Student: The target is SsrA-binding protein from Chloroflexota, or possibly one domain of it.

Target: MESKILASNKSAKRDFEILKYFEAGLSLLGPEVKSIRQGNISIRESYARIVNNEVFLFNCHIAITGKHQFNDIESKRSKKLLLNKKEITFLKKETQSKNLTLVPIKIYSKKHILKIEIGLARGKKKYEKRKVIIERERARESMRALKNNK

Starting minibinder: DDDDDDDAQTRGQRNFLKNALKMAEKMAKLIKADKAKKNMAEDFLIYLALVSQLAEEHPEVATPDERKAIEKLKKLASSKDMQRKIQANLAQQ

This is the structural model for those sequences.
Amino acid sequence: MESKILASNKSAKRDFEILKYFEAGLSLLGPEVKSIRQGNISIRESYARIVNNEVFLFNCHIAITGKHQFNDIESKRSKKLLLNKKEITFLKKETQSKNLTLVPIKIYSKKHILKIEIGLARGKKKYEKRKVIIERERARESMRALKNNK
Amino acid sequence: DDDDDDDAQTRGQRNFLKNALKMAEKMAKLIKADKAKKNMAEDFLIYLALVSQLAEEHPEVATPDERKAIEKLKKLASSKDMQRKIQANLAQQ
Repeated sequence: MESKILASNKSAKRDFEILKYFEAGLSLLGPEVKSIRQGNISIRESYARIVNNEVFLFNCHIAITGKHQFNDIESKRSKKLLLNKKEITFLKKETQSKNLTLVPIKIYSKKHILKIEIGLARGKKKYEKRKVIIERERARESMRALKNNK
Repeated sequence: DDDDDDDAQTRGQRNFLKNALKMAEKMAKLIKADKAKKNMAEDFLIYLALVSQLAEEHPEVATPDERKAIEKLKKLASSKDMQRKIQANLAQQ
């Protein structure tokens, strides 16, 4: 049951509070599977969304090797994620009603089958952003006060 | 500066909408020109649904020009000529 990680979204836990994890399959083309197993995949800045009652992975770059020019369209086509109907229904409800999002976490190989872990998540940074803004404003005001006193 | 006011979710959605719309426009152009590869019409429809959904659910991330572009793509996708080309591509296996 050991898995091999092939791609990882290292910023996911920094930027999001992950409430629940889901394992999904991926509907992939043969050349894409080969390329992913060679490590030619990036899920950094990828995005998972429910479209037409299915879950899709977007902005996932799979570099396809060969003699053809790989255009942006082929390398970044949408990839359907394979979840059961109960899981899709749950995720649709949670993302629609609770302003939650789906975050790709990692792609891995499990007994020769490619899987993706996605997280149902909430963005972390409203509080931390507000704190940074306040600190920047205090610094700006202190700077102005010093200049004006001269 | 206030560039950092958006959270990662909002910045990601804004950047993602921009890139997804660009992808949808590229695919539409190729389909219209009869240069679409296998599965491109299906992918175009998925991307069009995505950008439509993002603009409706998060109106603050779509610029007015992007909203106009989305409506233009919707109108194009529903035209007779484009529908014929979409259906032909979908039928290629």

Where does the binder sit?

Tutor: Mainly on the target's strands around Tyr47, Arg49 and Phe58, reaching its helical Ile73. All structures and binding effects here come from computation, not measurement.

Student: In helix 2, binder Tyr47 rests on target Phe58 and hydrogen-bonds to target Lys76's backbone. Which way does Y47Q shift affinity?

Tutor: Neither; it is likely unchanged. Glutamine keeps the Phe58 contact without that hydrogen bond, which seems dispensable.

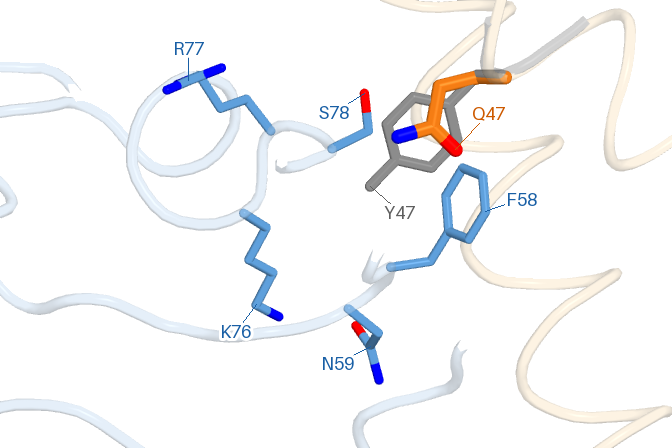
Y47Q near target Phe58 and Lys76, with the old side chain gray, the new one orange and target residues blue. Here and below, any dashes link polar atoms that lie close in one sampled model; the text follows the consensus of the predictions, so the two can differ.

Student: Binder loop residue Asp5 lies against target Ile133. What does D5E do?

Tutor: Predicted affinity holds steady. Glutamate finds no lasting partner, suggesting that contact matters little.

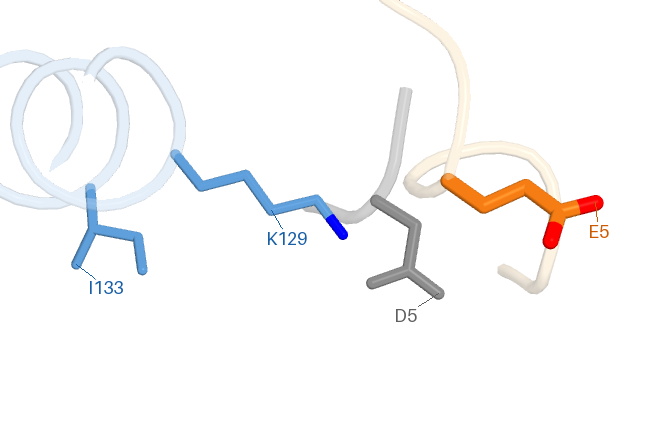
D5E with target Lys129 and Ile133.

Student: Binder Lys26, in helix 1, touches target Ile73, while binder Ile46, in helix 2, meets target Phe56 and Phe58. Is K26R with I46L stronger or weaker?

Tutor: Weaker, by prediction. Arginine adds a salt bridge to target Asp72 and leucine reaches target Val51, but the binder shifts position. The fit may suffer, though neither mutation can be blamed alone.

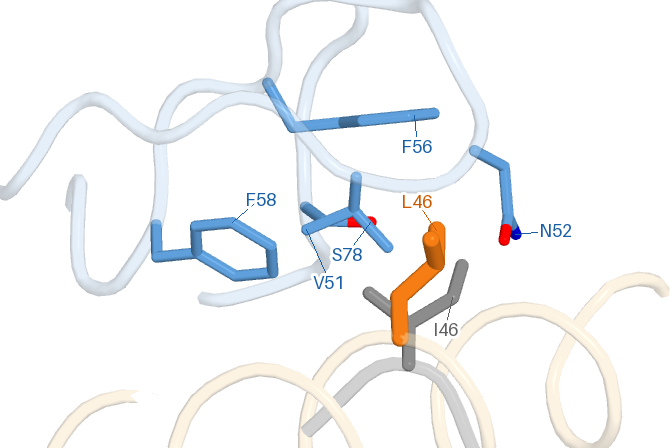
I46L with target Val51, Phe56 and Phe58.

Student: Binder Gly12, in helix 1, has no stable contact. Does G12Y strengthen binding?

Tutor: Yes, in the model. Tyrosine nestles against the target's Phe16, Tyr47 and Thr101 and hydrogen-bonds to its Leu102 backbone. The ring probably covers surface that glycine leaves bare. This becomes the working design.

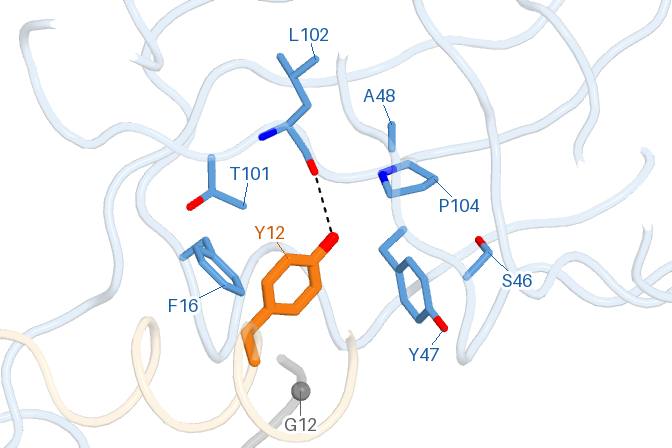
G12Y with target Phe16, Tyr47, Thr101 and Leu102.

Student: Binder Lys26 now pairs with target Asp72 besides touching Ile73. Which way does K26Y move affinity?

Tutor: Downward; it likely drops. Tyrosine keeps only Ile73, and binder Gln9 and Tyr12 lose contacts with target Thr101. Perhaps the bulky ring disturbs how helix 1 sits.

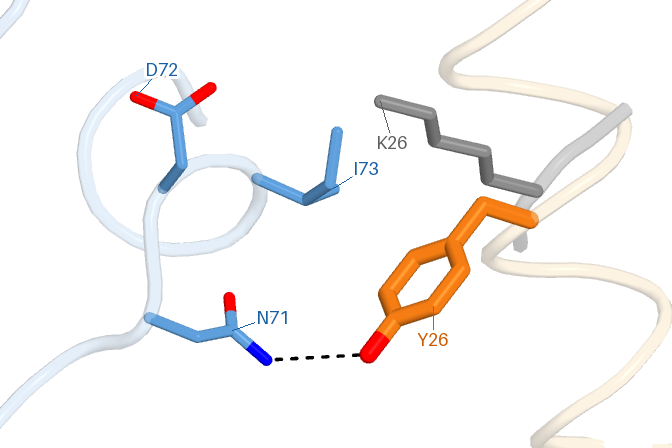
K26Y with target Asp72 and Ile73.

Student: Binder Lys74, in helix 3, has no steady target partner. What follows from K74R?

Tutor: Predicted affinity stays level. Arginine has none either, so this position seems peripheral, although binder Lys37 loses its salt bridge to target Glu74.

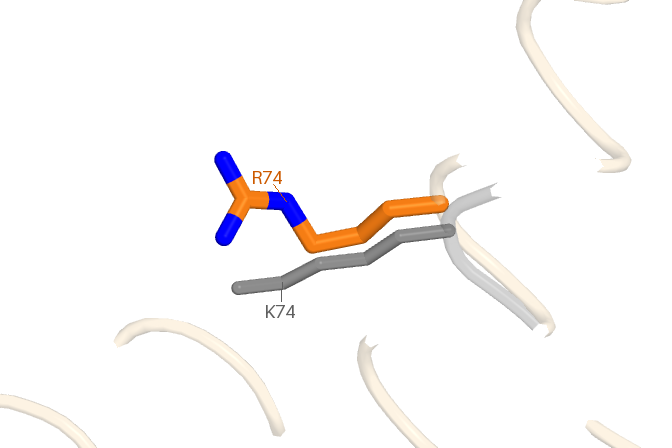
K74R, with no target residue near enough to draw.

Student: Binder Asn15, in helix 1, lacks a stable contact, and binder Met40, in helix 2, grazes target Ile73. Stronger or weaker with N15F and M40Q?

Tutor: Stronger, as computed. Phenylalanine lies against target Glu45, while glutamine only brushes target Ile73 and Glu74. Binder Tyr12 trades target Tyr47 and Thr101 for a hydrogen bond to target Asp15. Added ring packing may help, but the mutations' effects cannot be separated. Both join the working design.

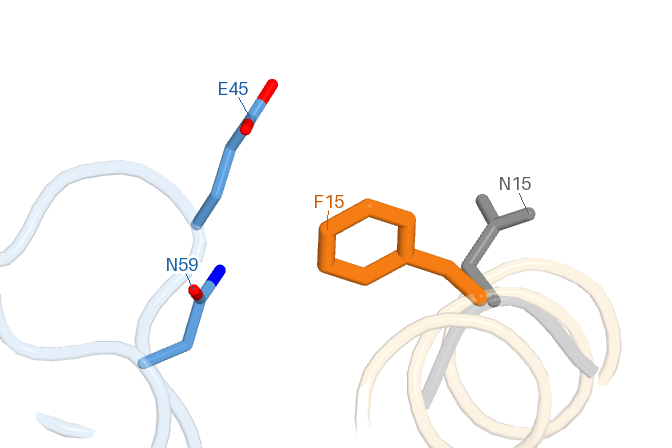
N15F with target Glu45 and Asn59.

Student: Binder loop residue His58 skims target Arg49 and Asn99. Does H58S strengthen binding?

Tutor: No, predicted binding is about the same. Serine loses those faint contacts, which probably contribute little.

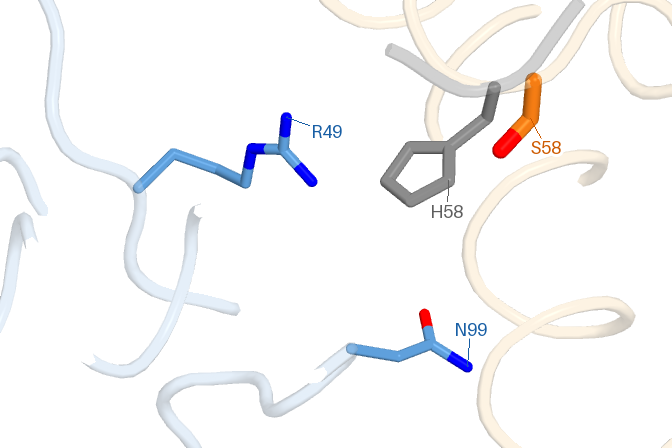
H58S with target Arg49 and Asn99.

Student: Binder Lys26 still meets target Asp72 and Ile73. Which way does K26D push affinity?

Tutor: Neither; it is likely unchanged. Aspartate keeps Ile73 and gives up the salt bridge, so losing that bridge probably doesn't explain tyrosine's result.

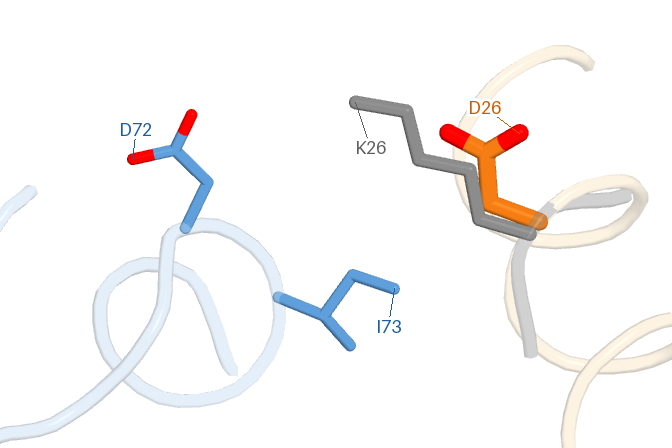
K26D with target Asp72 and Ile73.

Student: Binder loop residue Asp6 brushes target Lys125 and Lys126. How does D6E affect affinity?

Tutor: Predicted affinity holds. A backbone-to-backbone hydrogen bond forms with Lys126, but the longer side chain apparently adds little.

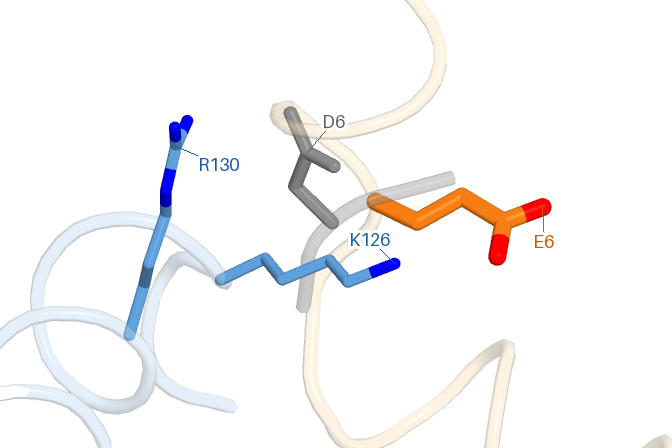
D6E with target Lys126 and Arg130.

Student: In helix 1, binder Gln9 hydrogen-bonds to target Asn99 and touches Leu100 and Thr101. Binder Tyr12 hydrogen-bonds to target Asp15 and leans on it and Phe16. Is Q9G with Y12F stronger or weaker?

Tutor: About equal, by prediction. Glycine merely grazes target Gly123, while phenylalanine retains the packing on Asp15 and Phe16. The ring may matter more than those hydrogen bonds.

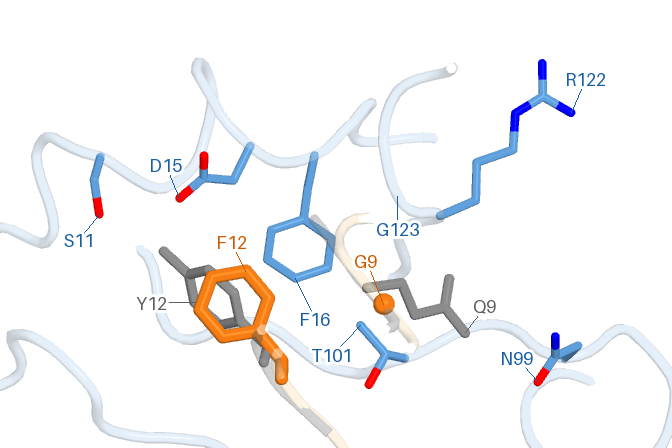
Q9G and Y12F with target Asp15, Phe16, Asn99 and Gly123.

Student: Binder Met27, in helix 1, rests on target Ile73. Does M27Y strengthen binding?

Tutor: No, modelled binding is similar. Tyrosine covers the same residue, suggesting either side chain supplies enough nonpolar surface.

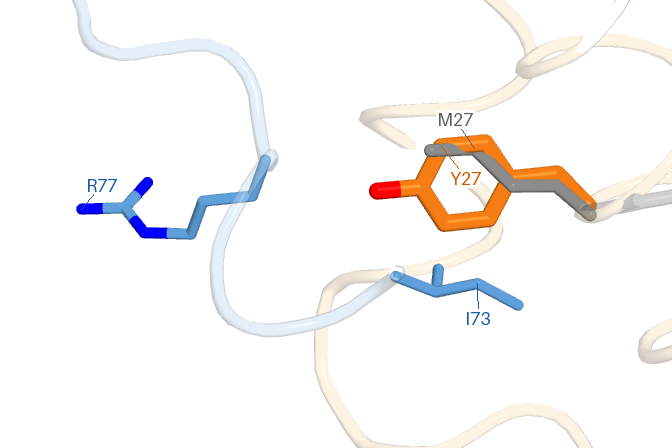
M27Y with target Ile73 and Arg77.

Student: Binder Arg11, early in helix 1, only just reaches target Asp15. Which way does R11P shift affinity?

Tutor: Neither; it likely stays put. Proline has no steady partner, and binder Asp7 and Ala8 lose contacts. Helices often tolerate proline near their start, which may apply here.

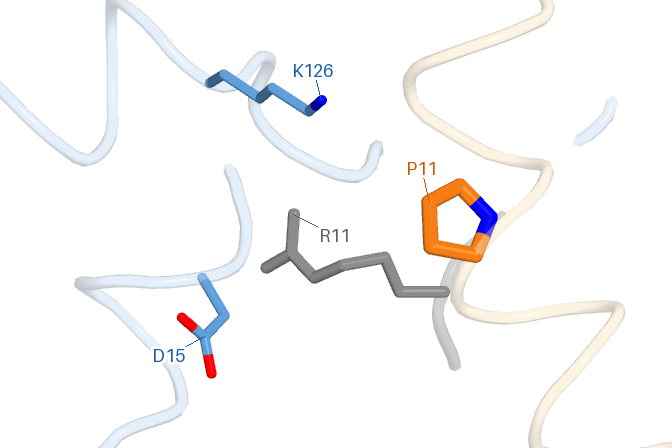
R11P with target Asp15 and Lys126.

Student: Binder Ala20, in helix 1, lightly touches target Tyr47. What does A20L do?

Tutor: Predicted affinity falls sharply. Leucine reaches target Phe58, but hydrogen bonds from binder Asn19 to target Tyr47 and binder Tyr12 to target Asp15 disappear. The space is probably too tight for leucine.

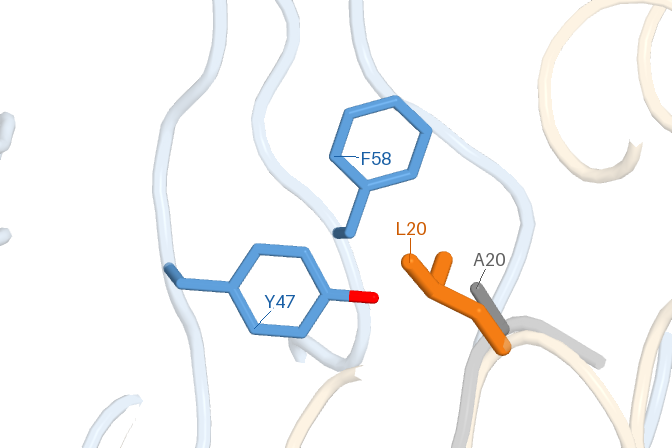
A20L with target Tyr47 and Phe58.

Student: Binder Gln9 still hydrogen-bonds to target Asn99 and lies along Leu100 and Thr101. Stronger or weaker with Q9E?

Tutor: Neither, as computed. Glutamate only skims those residues and target Gly123, again suggesting glutamine's bonds are optional.

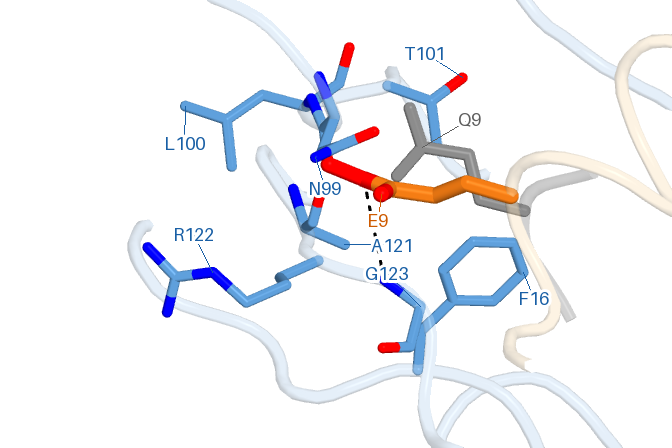
Q9E with target Asn99, Leu100, Thr101 and Gly123.

Student: Binder Phe16, in helix 1, sits against target Tyr47 and hydrogen-bonds to it through its own backbone. Does F16Q strengthen binding?

Tutor: Yes, predicted binding strengthens. Glutamine keeps both interactions and reaches target Arg49. Binder Tyr12 gives up target Asp15 but regains target Tyr47, Thr101 and the Leu102 backbone. A slimmer, flexible neighbor may let that ring settle. F16Q enters the working design.

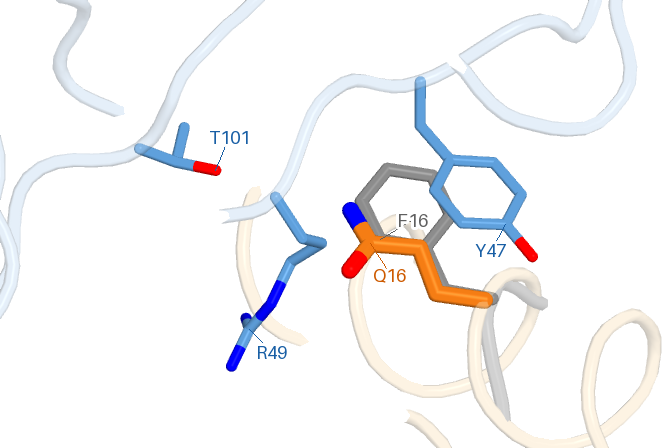
F16Q with target Tyr47, Arg49 and Thr101.

Student: Which design is best overall?

Tutor: The one carrying G12Y, N15F, M40Q and F16Q. It is predicted to bind far better than the start, with a confidently modelled interface.

Final design: DDDDDDDAQTRYQRFQLKNALKMAEKMAKLIKADKAKKNQAEDFLIYLALVSQLAEEHPEVATPDERKAIEKLKKLASSKDMQRKIQANLAQQ

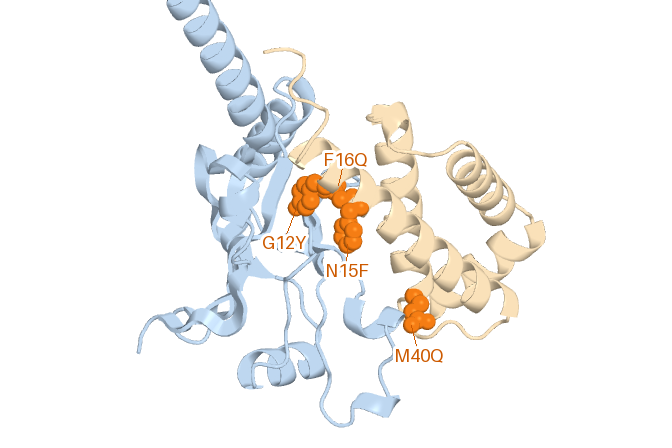
The final complex, with the target pale blue, the binder pale orange and side chains differing from the start as orange spheres.

Student: So what does this target want?

Tutor: On binder helix 1, the predictions favor an aromatic ring at 12 against target Phe16, Tyr47 and Thr101, glutamine at 16, and small alanine at 20. Phenylalanine at 15 is favored together with glutamine at 40. Binder Asn19 hydrogen-bonds to target Tyr47 and Asn59, while binder Met23, Met27 and Leu30 cover target Ile73.

On helix 2, the model keeps nonpolar Ile46 and Leu50 over target Phe58, Gln53 and Glu57 bonding to target Arg49, and Asp43 bonding to target Ser78, though most of these go untested. The predictions disfavor leucine at 20, tyrosine at 26, and K26R combined with I46L, even where contacts are gained. Swaps in the acidic starting loop make little predicted difference.